The target is a DUF952 domain-containing protein from Cytophagales.

Target sequence: MLYRIAQPADWQQAQDTGFFASADLTAEGFIHASELAQVLETARLYYRNSPDAVLLEVPEKGLAAAGVRVEREWAAGRQAWFPHVFGRIPLASISRCWPFPVAPDGSAQLPPELG

Starting nanobody, numbered sequentially along the chain: QVQLQESGGGLVQAGGSLRLSCTTSGFTFSAASLSWFRQAPGEEREFVGAIIALSNSLDYADSVKGRFTISRDNAKNTFYLQMNSLKTEDTAVYYCAKAKSFYDMYQPGLIFYWGQGTQVTVSS

This is the structural model for those sequences.
Amino acid sequence: MLYRIAQPADWQQAQDTGFFASADLTAEGFIHASELAQVLETARLYYRNSPDAVLLEVPEKGLAAAGVRVEREWAAGRQAWFPHVFGRIPLASISRCWPFPVAPDGSAQLPPELG
Amino acid sequence: QVQLQESGGGLVQAGGSLRLSCTTSGFTFSAASLSWFRQAPGEEREFVGAIIALSNSLDYADSVKGRFTISRDNAKNTFYLQMNSLKTEDTAVYYCAKAKSFYDMYQPGLIFYWGQGTQVTVSS
């Protein structure tokens, strides 16, 4: 199960066009995603002061069915393996969405459904 | 052909201000995450601040928070560092930097693209 923190403009564009994309797809050739355990640190490092951010749940089986490749690649700056999505994410492949406000200091809380 | 070129360095009295510019080419500027680093003589390069394109978040080293401001102009492909209330401890060569991934933008050993640097000297 993949998770993605998204800014409201990118989430709105996904709803308008049927596909989620973000600056990292353009800049790096893939969308950065997270395992559940990686979400809070990703928020702290890269999403400081994002009061309107959302958390997207993206089942990998849905991506595979849509022909969207996922690879876990080593990220030296994080010292861990991270899931990378090599293409736009179809809106139909996003199973759940929650408000996910990130404070100015980068603190956030997972939705209760995720523990 | 990623290119980064810093300018705007110079000599300034303590308490003064300077604005550094980093003119860029060879990548989609509005989608890029970019960092400023600095290096004092005999020291390691240290993180100064960054803009994270993914979130439009700004991040700063504690030593410069409240004094330095990062901005960019997408029309000019230019990344800025406004330095106010300068201290003698801010004396360093300042570098514009681009990692291949924003995961790597905080660690100088992981930075792939560096500008040539611009000298900032703060006199007492």

All structures and effects described here come from computational prediction, and none has been confirmed by experiment.

The first trial makes three mutations in the binder's CDR3, Y103K/Q107L/L110N. Tyr103 sits among the target's His32, Tyr46, Ala75, Arg78 and Phe82, while Gln107 grazes its Gly77 and Leu110 rests on its Ala76. Predicted binding is essentially unchanged, so the starting design remains the baseline. Lys103 hydrogen bonds to His32 and still lies against Tyr46, Arg78 and Phe82, whereas Leu107 and Asn110 make little or no contact. Lysine's long side chain may replace part of the ring's packing.

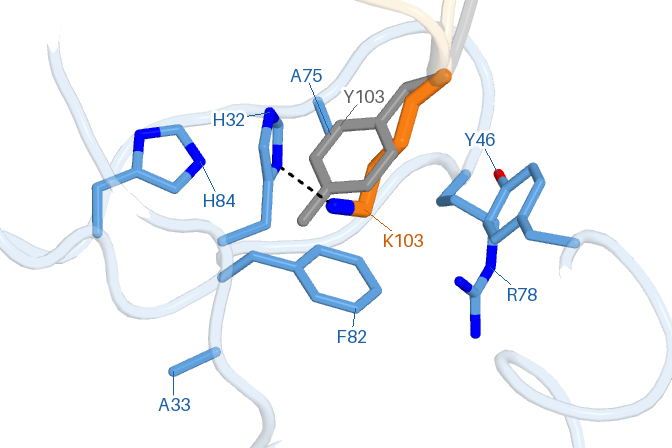
Y103K among target His32, Tyr46, Arg78 and Phe82, with the old side chain gray, the new one orange and target residues blue. These views use one predicted model apiece and draw its polar contacts as dashes; only those that persist from model to model count as bonds in the text.

The second trial, S101R, replaces a CDR3 serine that hydrogen bonds to target Glu28. The calculation has no real preference, and the serine stays. Arg101 leans on target Phe30, while binder Tyr103 trades its packing against target Tyr46 for a hydrogen bond to target His84. Binder Ser57 also loses its bond to the target backbone. These gains and losses may roughly cancel.

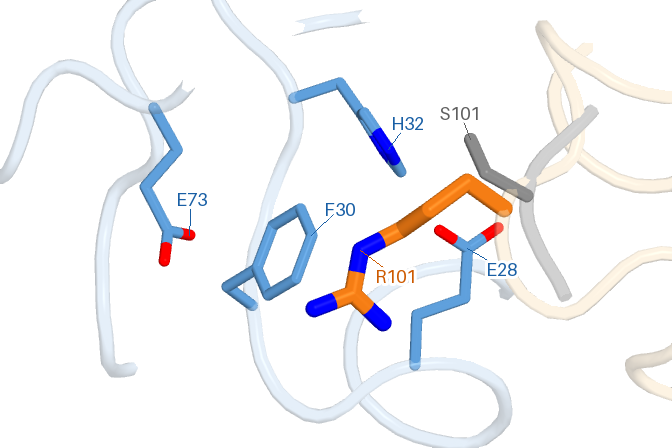
S101R beside target Glu28, Phe30 and His32.

In CDR2, S57G removes the side chain that hydrogen bonds to the backbone of target Arg48. The mutation is predicted to destabilize the complex and is dropped. Gly57 makes no lasting contact, and nearby binder Ser55 loses its backbone bond to target Gln7. Since the Ser57 bond disappears without a net penalty in the previous trial, the cost here may come from glycine loosening the loop.

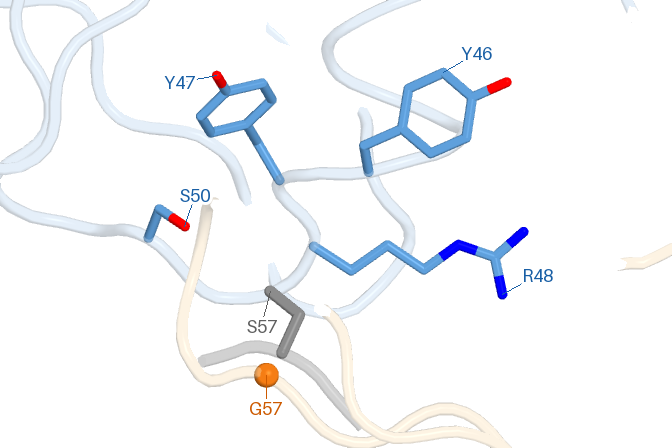
S57G near target Tyr46, Tyr47 and Arg48.

S55R alters the same loop. Binder Ser55 lies against target Tyr47, hydrogen bonds to the backbone of target Tyr46, and uses its own backbone to bond to Gln7. Predicted binding is much weaker, and the baseline stands. Arg55 touches all three residues and bonds to the backbones of Tyr46 and Arg48, but binder Ser57 loses its bond to Arg48 and binder Ala31 leaves target Ala23. Fitting such a long side chain probably displaces its neighbors.

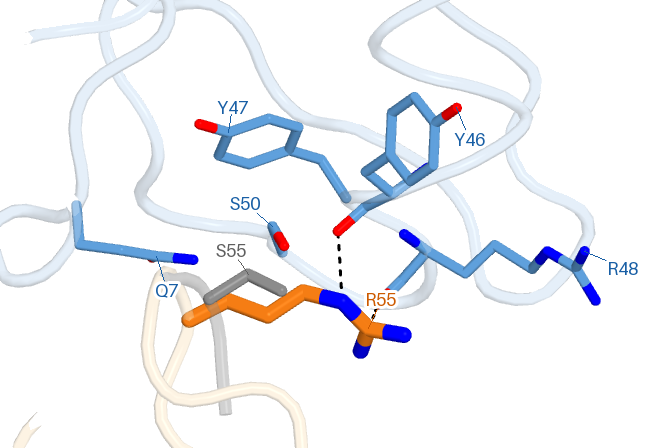
S55R with target Gln7, Tyr46, Tyr47 and Arg48.

The next trial combines L54G/Y103W/D104E. Leu54 in CDR2 contacts the target's Arg4, Asp24 and Tyr47, Tyr103 occupies the pocket around target His32 and Phe82, and Asp104 in CDR3 bonds to the backbone of target Gly77. The calculation strongly disfavors the set, which is discarded. The binder cannot be placed reliably, so there are no new contacts to interpret. Lost packing at 54 or crowding in CDR3 could each contribute.

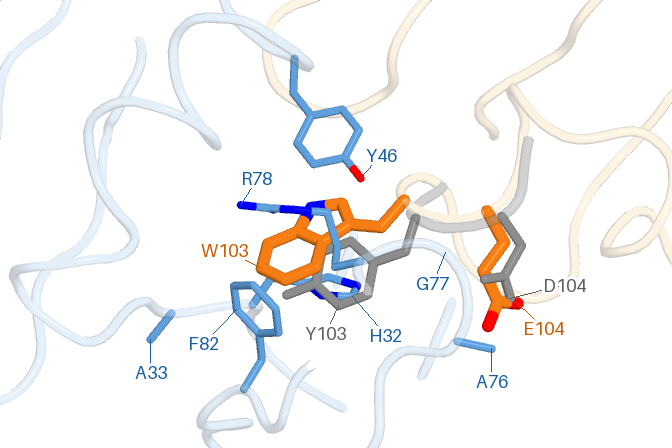
Y103W and D104E near target His32, Tyr46, Gly77 and Phe82.

L54I changes only the leucine that meets target Arg4, Asp24 and Tyr47. It is predicted to stabilize the complex and becomes part of the baseline. Ile54 keeps the same partners. Elsewhere, binder Tyr103 gains a bond from its backbone to target Tyr46, and binder Ser57 loses its bond to target Arg48. Isoleucine is as large as leucine but branches closer to the backbone, which may give a better fit or a steadier loop.

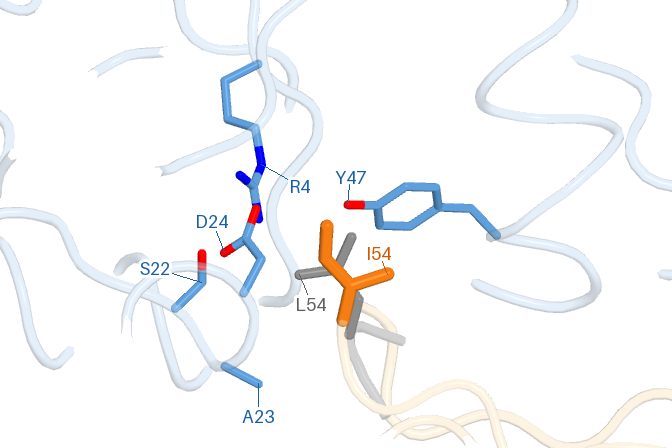
L54I against target Arg4, Asp24 and Tyr47.

On this baseline comes S55Q/K100H/Y103I. Ser55 engages target Gln7, Tyr46 and Tyr47, Lys100 in CDR3 only brushes target Glu28, and Tyr103 fills its pocket. Predicted binding falls sharply, and none of the mutations is kept. Gln55 bonds instead to target Ser50 and the backbones of Tyr47 and Arg48, while His100 remains peripheral. Ile103 retains the target's Tyr46 and Ala75 but loses His32, Arg78 and Phe82, and binder Ile52 comes away from Tyr46. Both a shifted CDR2 and an underfilled pocket are plausible causes.

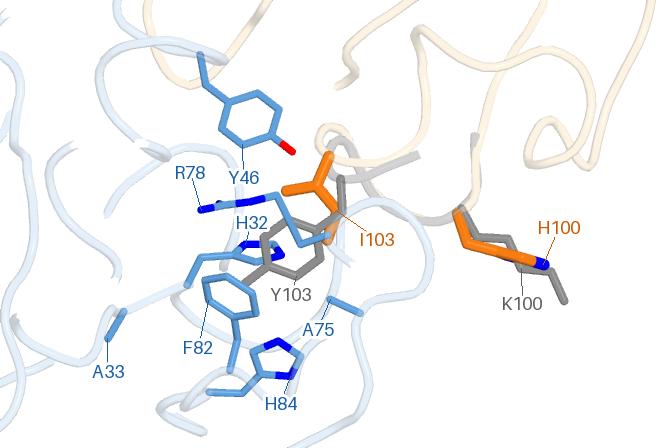
Y103I and K100H, with target His32, Tyr46, Ala75 and Phe82.

A31G/S55D/S101N involves all three binding loops. Ala31 in CDR1 rests on target Ala23 and Thr26, Ser55 bonds to target Gln7 and Tyr46, and Ser101 bonds to target Glu28. The combination is predicted to destabilize the complex severely and is set aside. No dependable arrangement of the two proteins emerges. A charge in the close quarters of position 55 may be costly, but its effect cannot be separated from the other two mutations.

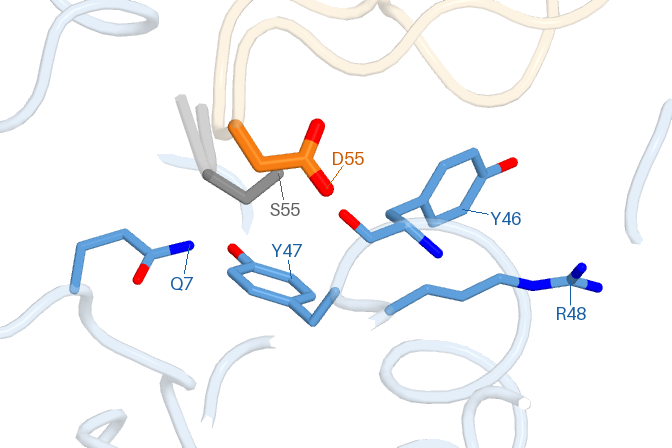
S55D beside target Gln7, Tyr46 and Tyr47.

D104R reverses the charge of the binder residue that hydrogen bonds to the backbone of target Gly77. The calculation heavily disfavors it, so Asp104 stays. Arg104 finds no steady partner. Binder Tyr103 also loses its contact with target Arg78 and its backbone bond to target Tyr46, and binder Tyr106 loses a bond to the backbone of target Leu45. Aspartate can accept a hydrogen bond where arginine's side chain cannot, and that bond probably helps position this stretch of CDR3.

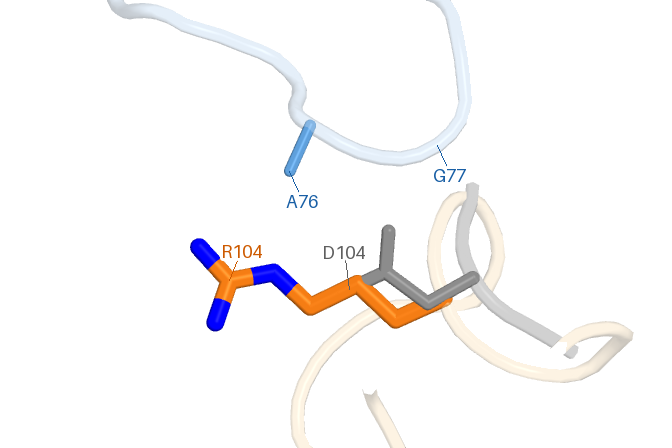
D104R next to target Ala76 and Gly77.

Back in CDR2, A53V enlarges a residue that just reaches target Ala23. Predicted binding is weaker, and alanine is retained. Val53 makes fuller contact with Ala23, but its neighbor Ile54 loses contact with target Tyr47. The extra bulk may nudge the loop away from a more useful interaction.

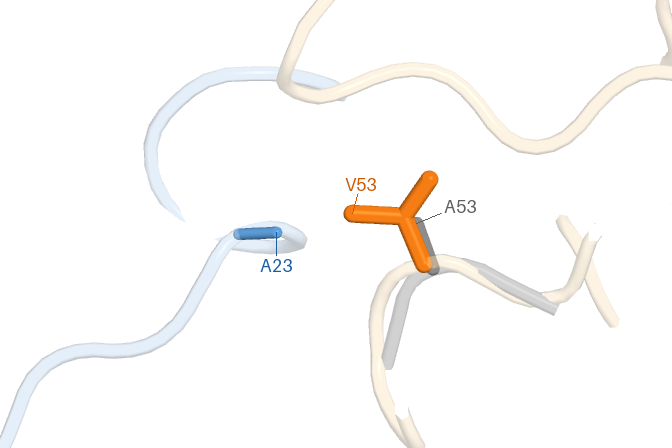
A53V facing target Ala23.

In A31I/S101N/L110Q, the original alanine touches target Ala23 and Thr26, the serine bonds to target Glu28, and the leucine covers target Ala76. The complex is predicted to be far less stable, leaving the baseline as it is. Ile31 adds target Ala27 and Gln110 keeps Ala76, but Asn101 only skims target Glu28 and His32. Binder Thr28 leaves Thr26, and binder Tyr103 and Gln107 lose hydrogen bonds. Crowding in CDR1, poorer anchoring of CDR3, or both could be responsible.

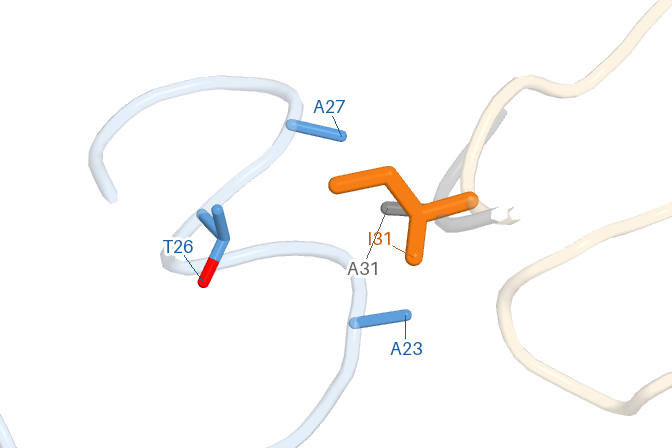
A31I with target Ala23, Thr26 and Ala27.

Q107D replaces a CDR3 glutamine that, in the current baseline, bonds to the backbone of target Gly77. Predicted binding hardly moves, and the mutation is not carried forward. Asp107 has no persistent contact, binder Ile54 loses target Arg4, and binder Tyr103 loses its backbone bond to target Tyr46. The glutamine's bond therefore seems dispensable.

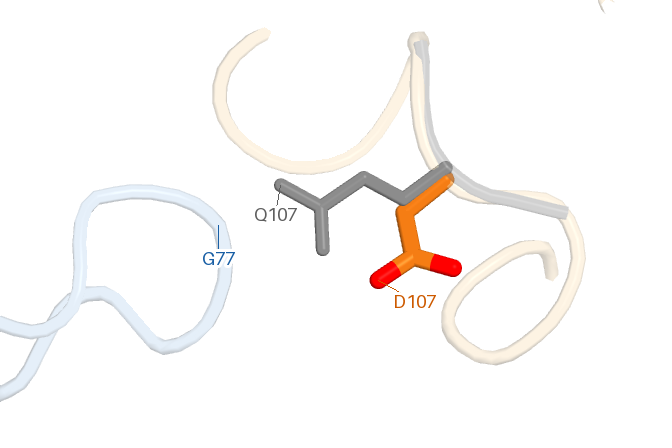
Q107D near target Gly77.

S101D puts an acid in place of the binder serine that bonds to target Glu28. The calculation favors it, and Asp101 joins Ile54 in the baseline. The aspartate lies against target His32 and hydrogen bonds to it. Binder Ser57 regains its bond to target Arg48, Ile54 exchanges target Arg4 for Ala23, and binder Tyr103 loses target Ala75. Asp101 is close to the like charge of Glu28, so the His32 interaction and the accompanying adjustments presumably outweigh any repulsion.

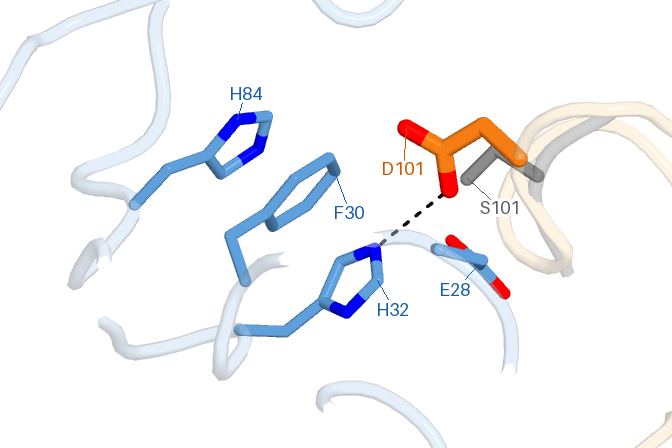
S101D among target Glu28, Phe30, His32 and His84.

F102N/Y103H/L110F follows, all in CDR3. Phe102 and Tyr103 both press against target His32 and Tyr46, with Phe102 also bonding through its backbone to target Glu28, while Leu110 sits on target Ala76. Much weaker binding is predicted, and the set is rejected. The binder's position is too uncertain for contacts to be read. Putting smaller, more polar groups in place of two adjacent large rings may strip away central packing, though Phe110 could also play a part.

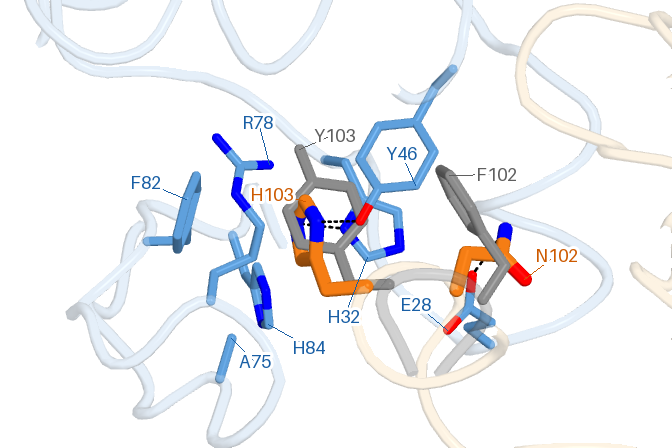
F102N and Y103H near target Glu28, His32, Tyr46 and Phe82.

Another trial makes I54S/Y103W/Y106W. Ile54 contacts target Ala23, Asp24 and Tyr47, Tyr103 sits in its pocket, and Tyr106 in CDR3 lies on target Tyr46 while bonding to the backbone of target Leu45. This variant is disfavored by the calculation and is not adopted. Ser54 keeps only Asp24, Trp103 still contacts the pocket, and Trp106 keeps Tyr46 but loses the Leu45 bond. Target Arg48 loses both its bond to binder Ser57 and a salt bridge with binder Asp59. A looser grip by CDR2 may explain the result, but the tryptophans cannot be ruled out.

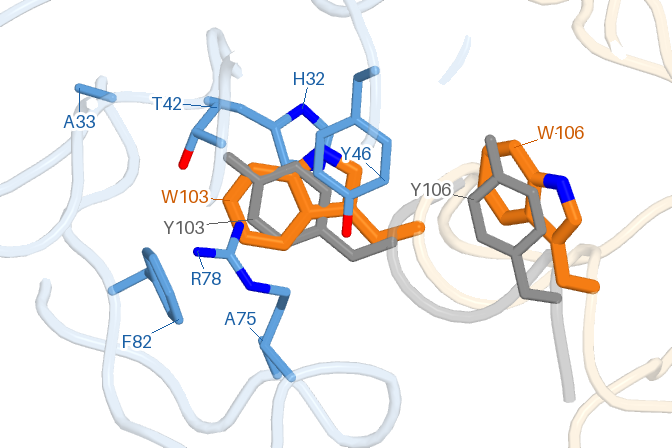
Y103W and Y106W with target His32, Tyr46, Arg78 and Phe82.

D59T/Y103F/Q107Y changes the CDR2 aspartate paired with target Arg48, the tyrosine in the pocket, and the glutamine bonded to target Gly77. Predicted binding is stronger, and all three mutations enter the baseline. Thr59 gives up the salt bridge and only grazes target Leu45 and Arg48. Phe103 contacts the target's His32, Tyr46, Ala75, Arg78 and Phe82, and Tyr107 both bonds to the Gly77 backbone and lies against it. Binder Ser57 and Tyr106 add packing against target Tyr47 and Leu45, respectively. Broader packing may more than repay the lost salt bridge, although no single mutation can be credited.

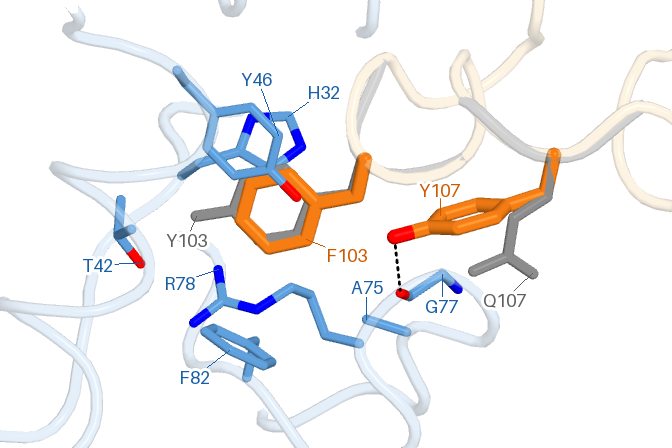
Y103F and Q107Y with target His32, Tyr46, Gly77 and Phe82.

The best design overall carries L54I/D59T/S101D/Y103F/Q107Y. Its predicted binding is much stronger than that of the starting nanobody, and its interface is modelled with confidence.

Final sequence: QVQLQESGGGLVQAGGSLRLSCTTSGFTFSAASLSWFRQAPGEEREFVGAIIAISNSLTYADSVKGRFTISRDNAKNTFYLQMNSLKTEDTAVYYCAKAKDFFDMYYPGLIFYWGQGTQVTVSS

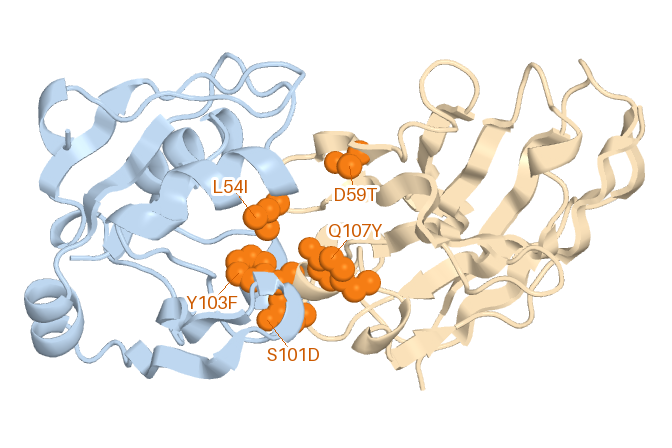
The whole final complex, with the target pale blue, the binder pale orange and the side chains that differ from the start as orange spheres.

Against this target, the predictions favor a CDR3 that lays aromatic rings around the target's His32 and Tyr46, using binder Phe102, Phe103 and Tyr106. Position 103 needs no hydroxyl, and even lysine is tolerated in one combination, so reaching target Arg78 and Phe82 may matter more than the ring itself. Short acids are favored on either side, with Asp101 bonding to target His32 and Asp104 to the backbone of target Gly77. Position 107 is more permissive, with tyrosine present in the best design.

In CDR2, the calculation prefers the branched, hydrophobic Ile54 against target Asp24 and Tyr47, surrounded by small residues: Ala53, and Ser55 and Ser57 bonding to the target backbone. Binder Thr28, Ala31 and Leu110 supply further packing, though none is varied alone. The clearest things to avoid are arginine at 55 or 104, valine at 53 and glycine at 57. Combined mutations also caution against shrinking residue 54, replacing Ser55 with other larger residues, or giving up the ring of Phe102.